Side-chain swaps in a nanobody against a PqqD family protein

The target is a PqqD family protein from Thermodesulfobacteriota, or possibly one domain of it. The site is a largely helical surface where hydrophobic side chains lie beside an acidic loop, and the binder is a nanobody of 115 residues. All structures and binding effects described here are computed predictions, not measurements.

Target sequence: MKDTQKPIVNTTYTVEKFDDEILLYTEAGTQAVYLNDTAHTVWLLCKEDMTVGQMVQYLEQQYPEQQKLIRGDVTGALETLLENGVIGFTDED

Starting nanobody: QLQLVESGGGLVQAGGSMRLSCAASRNIDIDSMGWHRQAPGKQRELVAGINWILIRYADSVKGRFTISRDNTKNTVYLQMNSLKVEDTAVYYCAALVLRALLYYWGQGTQVTVSS

The predicted pose of the binder on its target:
């Protein structure tokens, strides 16, 4: 996963909110994705058209006490979102 | 609760200009502000957005609309030039507050472009 890649949100998911989590699912309704606060944060930043590197840089600036963990949390959340079809990447080489 | 107040809408002739303003009711850290629009019978679409990293425009408004943000007042502006009848819509201000995990929306302001 490269810092120059930009996630694209799959708009076919239906969104429901529970407490401090959000549930995403498709029209097919065969799978659901629960987002904790970290994944929810990353998903919101994907909607802001940020690249992977921009998300990490922004969050490291906003949460300086967690700087060493932020890249891992962002990339882990993006991998989960990608594997579940919630996001994709434009392949710009 | 954060409230967003739009102003500056109204009626304008095609080819004309109009400036929209949106002010946040509280001085809090807002990560992103922008404008969306909804024409009758259509879905709401992004028009322009601004955050600390980048400015975004819908392809249909590039070169005609300019978004700007007052860093000290949590106020965002949309300068609309060379207006077309197709720009007729209700324009909504939006703000992302990441610490709240929410987008906030204004109630909208009507922009009508007459031929």

Numbering runs sequentially along each chain and follows no antibody scheme. At the start, the binder's CDR3 loop lies over target Leu44 and Leu45, CDR1 and CDR2 meet target Tyr58, and all three loops reach target Glu48. Each candidate is made from the working design, meaning the best so far, and compared with it.

What does N51Y/L54Y, which puts two tyrosines into CDR2, do to the starting design?

Result: Predicted binding is reduced, and neither swap is kept. Binder Asn51 hydrogen-bonds to target Glu48, while binder Leu54 only grazes target Glu48, Asp49 and Gln54. The candidate cannot be placed reliably, so its contacts are unknown. Losing the compact hydrogen-bond donor is a plausible cost, though either ring could contribute.

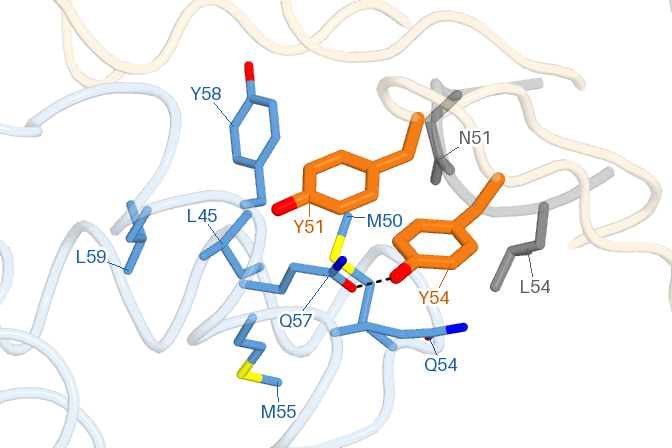
N51Y/L54Y, with old side chains in gray, new ones in orange and target residues, including Met50, Gln54 and Tyr58, in blue. Each close-up shows one of several predicted models, with close polar atoms joined by dashes; the description keeps to bonds found in a majority of the models.

How does S32D/L98W fare, with an acid in CDR1 and a tryptophan in CDR3?

Result: It scores far below the working design. Binder Ser32 hydrogen-bonds to target Glu48, and binder Leu98 rests against target Leu44, Leu45 and Tyr58. No dependable structure emerges, but aspartate could repel the glutamate, and tryptophan may be too bulky for the leucine's space.

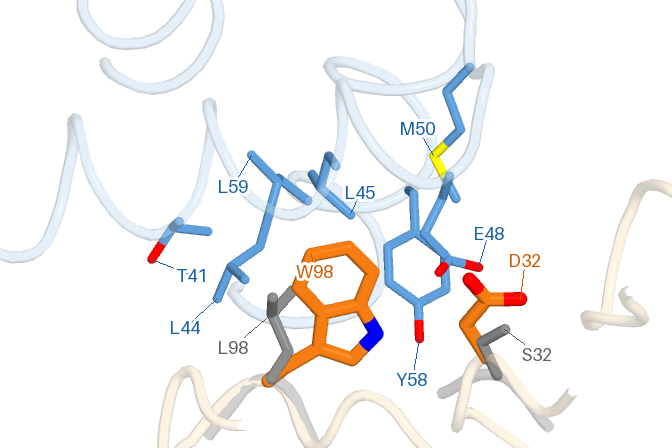
S32D/L98W overlaid on the working design's pose, near target Leu44, Leu45, Glu48 and Tyr58.

What happens with L96I/L98I, which turns two CDR3 leucines into their isomer?

Result: The modelled interaction gets much weaker. Binder Leu96 lies against target Leu44 and Glu48, adjoining the patch covered by binder Leu98. Where the isoleucines would sit is uncertain. They preserve size and hydrophobicity but branch closer to the backbone, suggesting that shape matters at one or both positions.

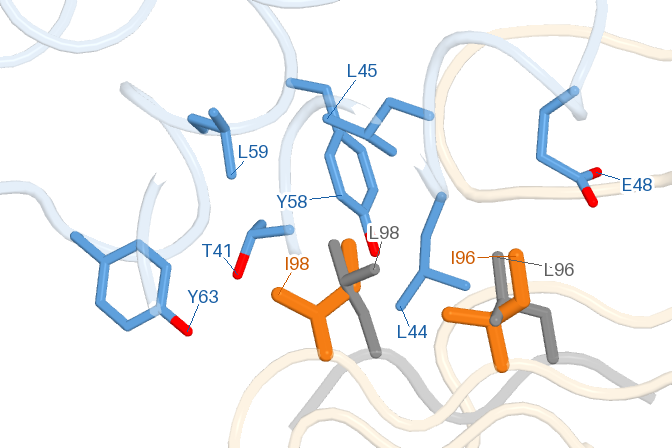
L96I/L98I beside target Leu44, Leu45, Glu48 and Tyr58.

Where does L54N/Y103D, a change to both CDR2 and CDR3, rank?

Result: This candidate scores below the working design. Binder Leu54 has little contact to lose, but binder Tyr103 leans on target Leu44 and hydrogen-bonds to target Glu48. The new arrangement is unresolved. Aspartate would remove the ring and bring negative charge toward an acid, which may explain the decline.

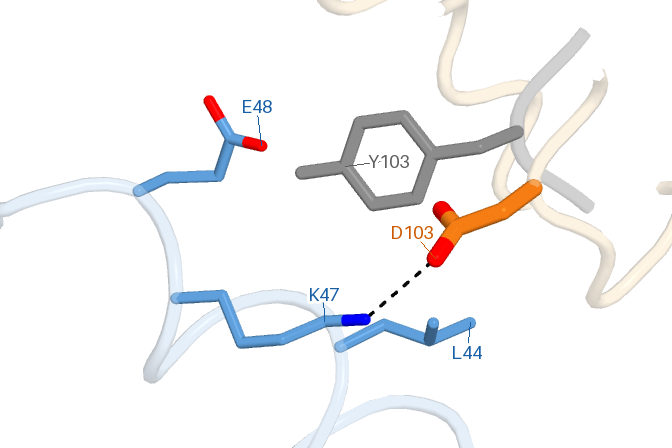
The Y103D swap with target Leu44, Lys47 and Glu48.

What follows from R56K/L98E, which exchanges bases in CDR2 and adds an acid to CDR3?

Result: Predicted binding is sharply reduced. Binder Arg56 forms salt bridges with target Glu48 and Asp49 and a hydrogen bond to the backbone of target Lys47. With no trustworthy placement, the cause must be inferred: lysine may not reproduce that network, and glutamate at binder position 98 would put a charge against hydrophobic side chains.

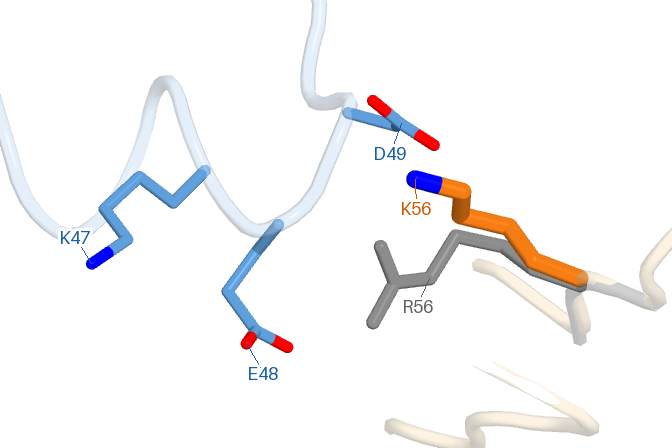
R56K placed on the working design's pose, beside target Lys47, Glu48 and Asp49.

What is the effect of L101D alone, in CDR3?

Result: The modelled interaction gets weaker. Binder Leu101 lies along a target helix, touching Asp37, His40, Thr41 and Leu44. The aspartate's contacts cannot be assigned, but it probably covers less of this surface and may be repelled by target Asp37.

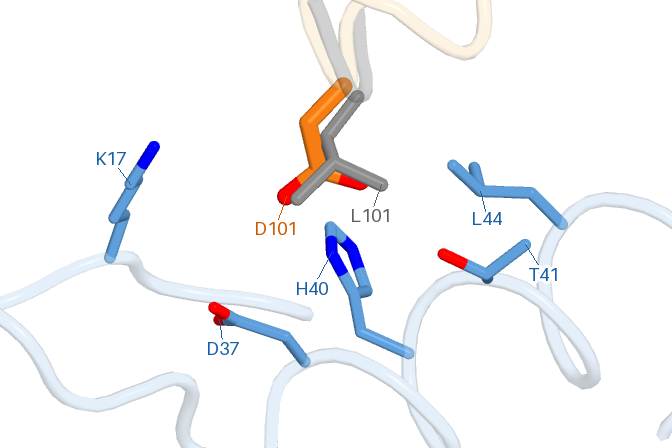
L101D with target Asp37, His40, Thr41 and Leu44.

How does the single CDR1 swap S32H compare?

Result: It falls far below the working design, which is still the starting sequence. The serine hydroxyl that bonds to target Glu48 is gone, and the model settles on no clear binding mode. Histidine can also donate hydrogen bonds, so the likelier problem is fitting a ring where a very small side chain sat.

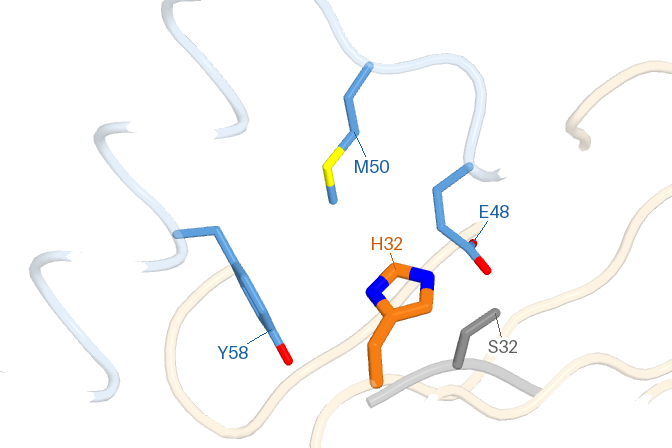
S32H near target Glu48, Met50 and Tyr58.

What comes of A100F/L102E, which adds a ring and an acid to CDR3?

Result: Predicted binding is improved, and both swaps enter the working design. Binder Leu102 only brushes Lys17 on a target strand, whereas Glu102 forms a salt bridge with it. Binder position 100 makes no consistent target contact as either alanine or phenylalanine. The charge pair is the visible explanation, although the two swaps are not tested separately.

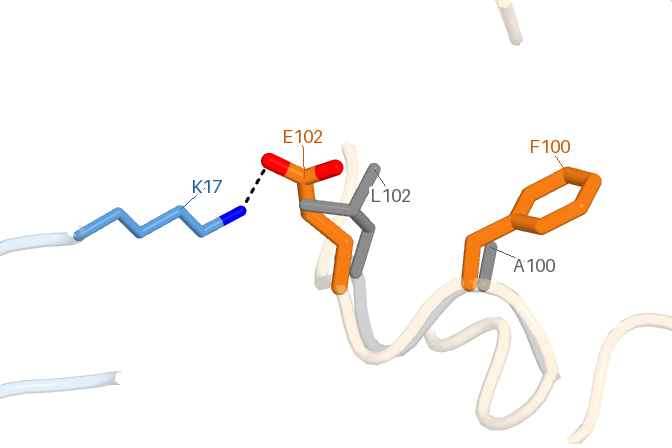
A100F/L102E with target Lys17.

How does the working design respond to N51H in CDR2?

Result: The modelled interaction becomes far weaker, so the asparagine stays. Binder Asn51 hydrogen-bonds to target Glu48, while the histidine version has no reliable geometry. Together with the earlier candidate carrying tyrosine here, this suggests that a small amide reaches the glutamate in a way that rings cannot.

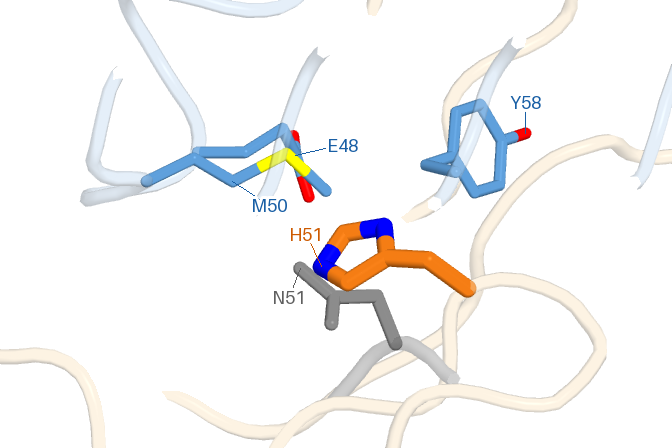
N51H beside target Glu48, Met50 and Tyr58.

What does W52F/L54N do, with a smaller ring and a new amide in CDR2?

Result: It scores above the working design and replaces it. Binder Phe52 sits against target Tyr58, as the tryptophan did. Binder Asn54 hydrogen-bonds to the backbone of target Glu48 and Asp49, which leucine hardly touched, although binder Leu98 loses its packing with target Tyr58.

An amide plausibly suits this loop backbone better than a hydrocarbon does, but the credit belongs to the pair. The outcome also points toward Y103D as the liability in L54N/Y103D.

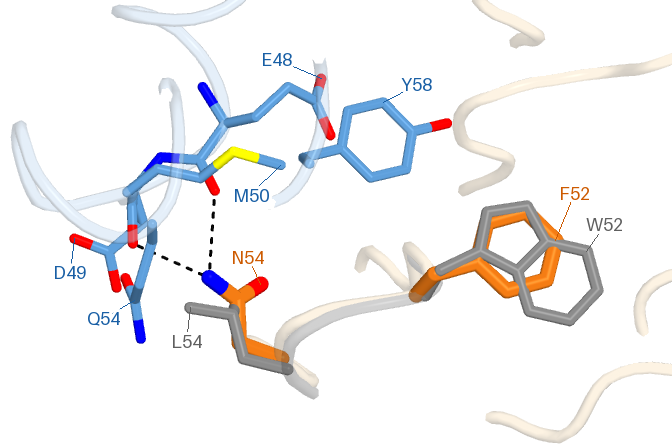
W52F/L54N with target Glu48, Asp49 and Tyr58.

How does L98Y/Y103R, a pair of CDR3 swaps, turn out?

Result: Predicted binding is greatly reduced. In the working design, binder Leu98 now nestles against target Thr41, Leu44 and Leu45, and binder Tyr103 touches target Leu44 and Lys47 while bonding to Glu48. Neither replacement can be located with confidence. Tyrosine may crowd the leucine's patch, and arginine, despite the nearby acid, may substitute poorly for a ring beside target Lys47.

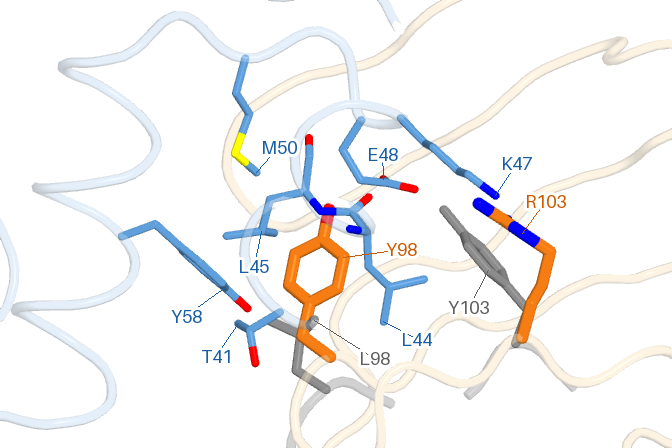
L98Y/Y103R superimposed on the working design's pose, with target Thr41, Leu44, Leu45, Lys47 and Glu48.

What if D31Q/I53Q puts glutamine into both CDR1 and CDR2?

Result: The candidate scores far below the working design. Binder Asp31 both touches and hydrogen-bonds to target Tyr58, while binder Ile53 fits against target Met50, Gln54 and Tyr58. The glutamines' contacts are undetermined. Extra length at position 31 could disturb the hydrogen bond, and polarity at 53 could spoil a largely nonpolar contact.

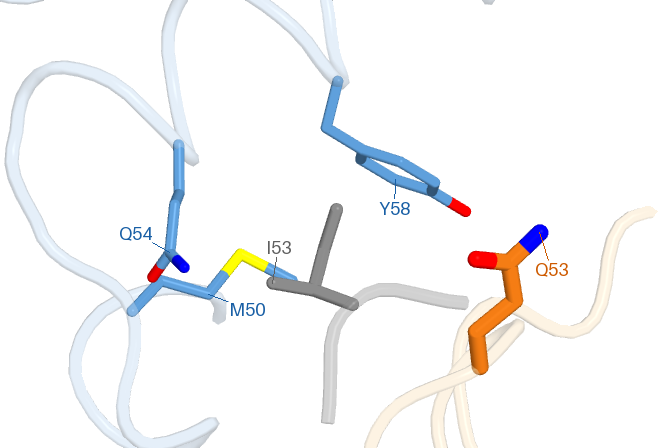
I53Q set on the working design's pose, near target Met50, Gln54 and Tyr58.

Where does S32R/L98N land, with a base in CDR1 and an amide in CDR3?

Result: The modelled interaction is much weaker. Binder Ser32 gives up its hydroxyl at target Glu48, binder Leu98 gives up its hydrocarbon at the target helix, and no convincing complex is predicted. Arginine complements the glutamate's charge but may be too long, while asparagine is probably too polar for the target leucines.

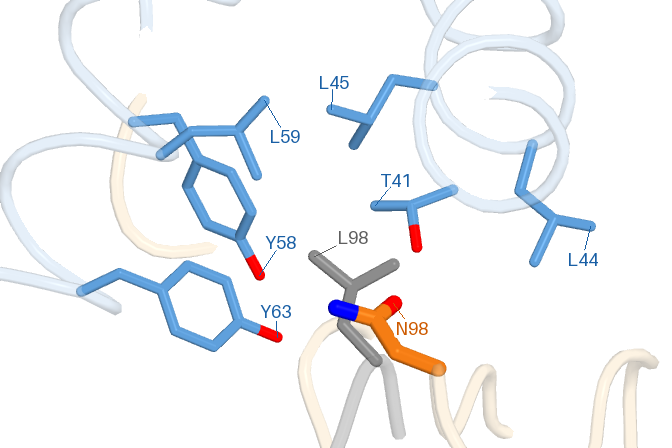
The L98N swap among target Thr41, Leu44, Leu45 and Tyr58.

What does the CDR3 swap L98V do by itself?

Result: Predicted binding is reduced by a wide margin. Binder Leu98 packs against target Thr41, Leu44 and Leu45, but the shorter valine only skims Thr41 and Leu45. This isolates position 98 and suggests that hydrophobicity is insufficient without leucine's reach. A need for that shape fits every earlier candidate altered here.

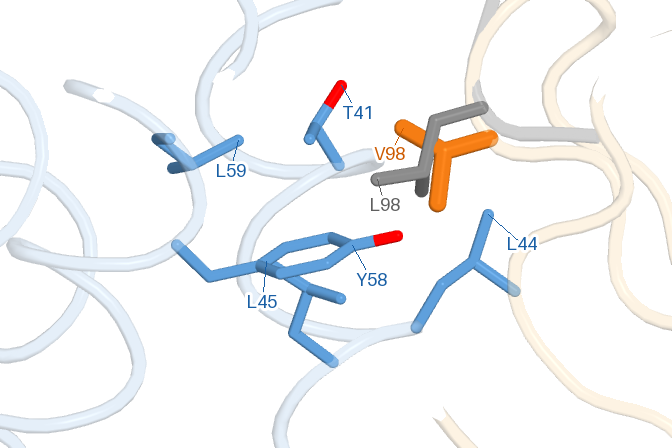
L98V facing target Thr41, Leu44 and Leu45.

How does D31Q/I53N fare, pairing the CDR1 glutamine with a shorter amide in CDR2?

Result: It scores far below the working design. The contacts at stake are again those of binder Asp31 and Ile53 around target Tyr58 and Met50, and the new ones are unclear. Both candidates with a polar residue at 53 also carry D31Q, so the loss cannot be assigned to either position.

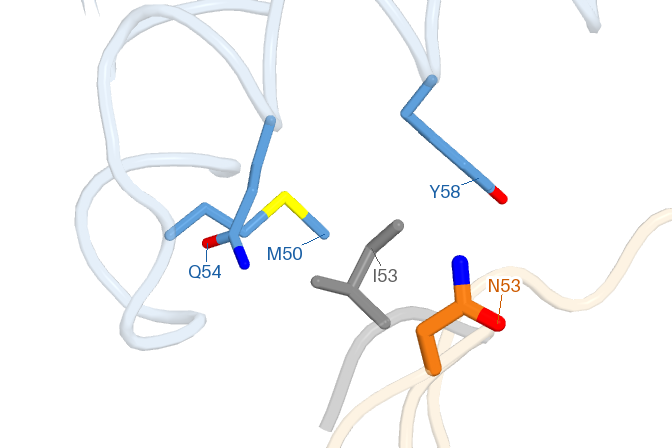
I53N overlaid on the working design's pose, with target Met50, Gln54 and Tyr58.

What is the effect of D29H, which trades an acid for histidine in CDR1?

Result: The modelled interaction gets stronger, and the swap is kept. Binder Asp29 has no persistent contact with the target, whereas His29 hydrogen-bonds to target Tyr58 and Gln62. The imidazole reaches farther and can donate as well as accept hydrogen bonds, which probably lets it engage these polar groups.

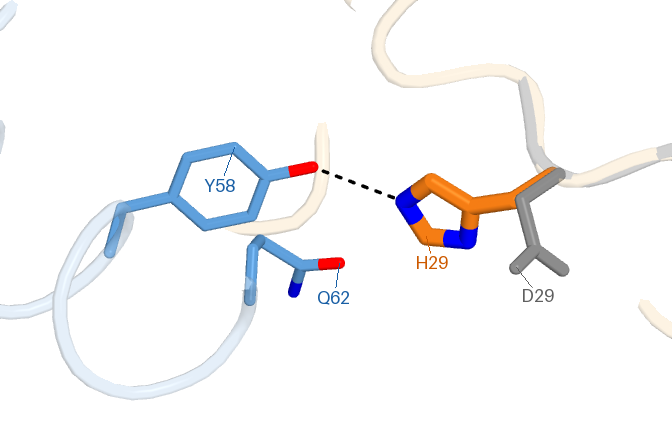
D29H with target Tyr58 and Gln62.

The best design overall carries D29H/W52F/L54N/A100F/L102E. It scores far above the start, and its interface is predicted with confidence.

Final nanobody: QLQLVESGGGLVQAGGSMRLSCAASRNIHIDSMGWHRQAPGKQRELVAGINFINIRYADSVKGRFTISRDNTKNTVYLQMNSLKVEDTAVYYCAALVLRFLEYYWGQGTQVTVSS

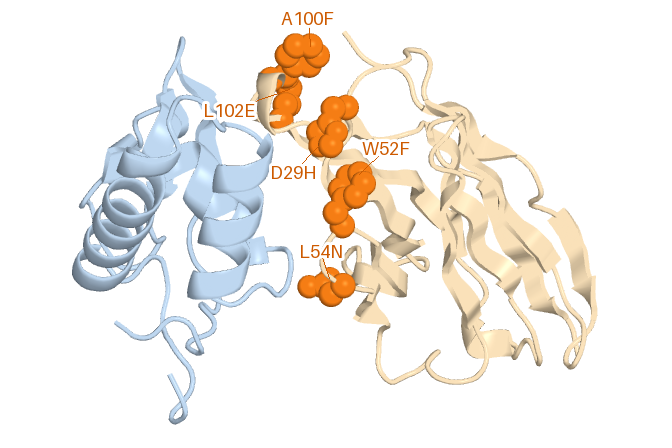
The whole final complex, with the target pale blue, the binder pale orange and side chains that differ from the start as orange spheres.

The predictions favor a binder that surrounds target Glu48 with hydrogen-bond donors: compact Ser32 and Asn51, aromatic Tyr103 and positively charged Arg56. Around target Leu44, they favor leucines at binder positions 96, 98 and 101, with the clearest evidence for 98 and 101. Target Tyr58 is met by binder Asp31, an aromatic ring at 52 and hydrophobic Ile53.

Around that core, the predictions favor polar partners at positions that otherwise make little contact: binder His29 for target Tyr58 and Gln62, binder Asn54 for the acidic loop's backbone, and binder Glu102 for target Lys17. The last two are supported only alongside W52F and A100F, respectively. The changes to avoid, as modelled, are bulky residues at binder positions 32 and 51, an acid at 101, and any of the tested departures from leucine at 98. Paired swaps also argue against charge at 103 and against replacing Asp31 and Ile53 together with amides.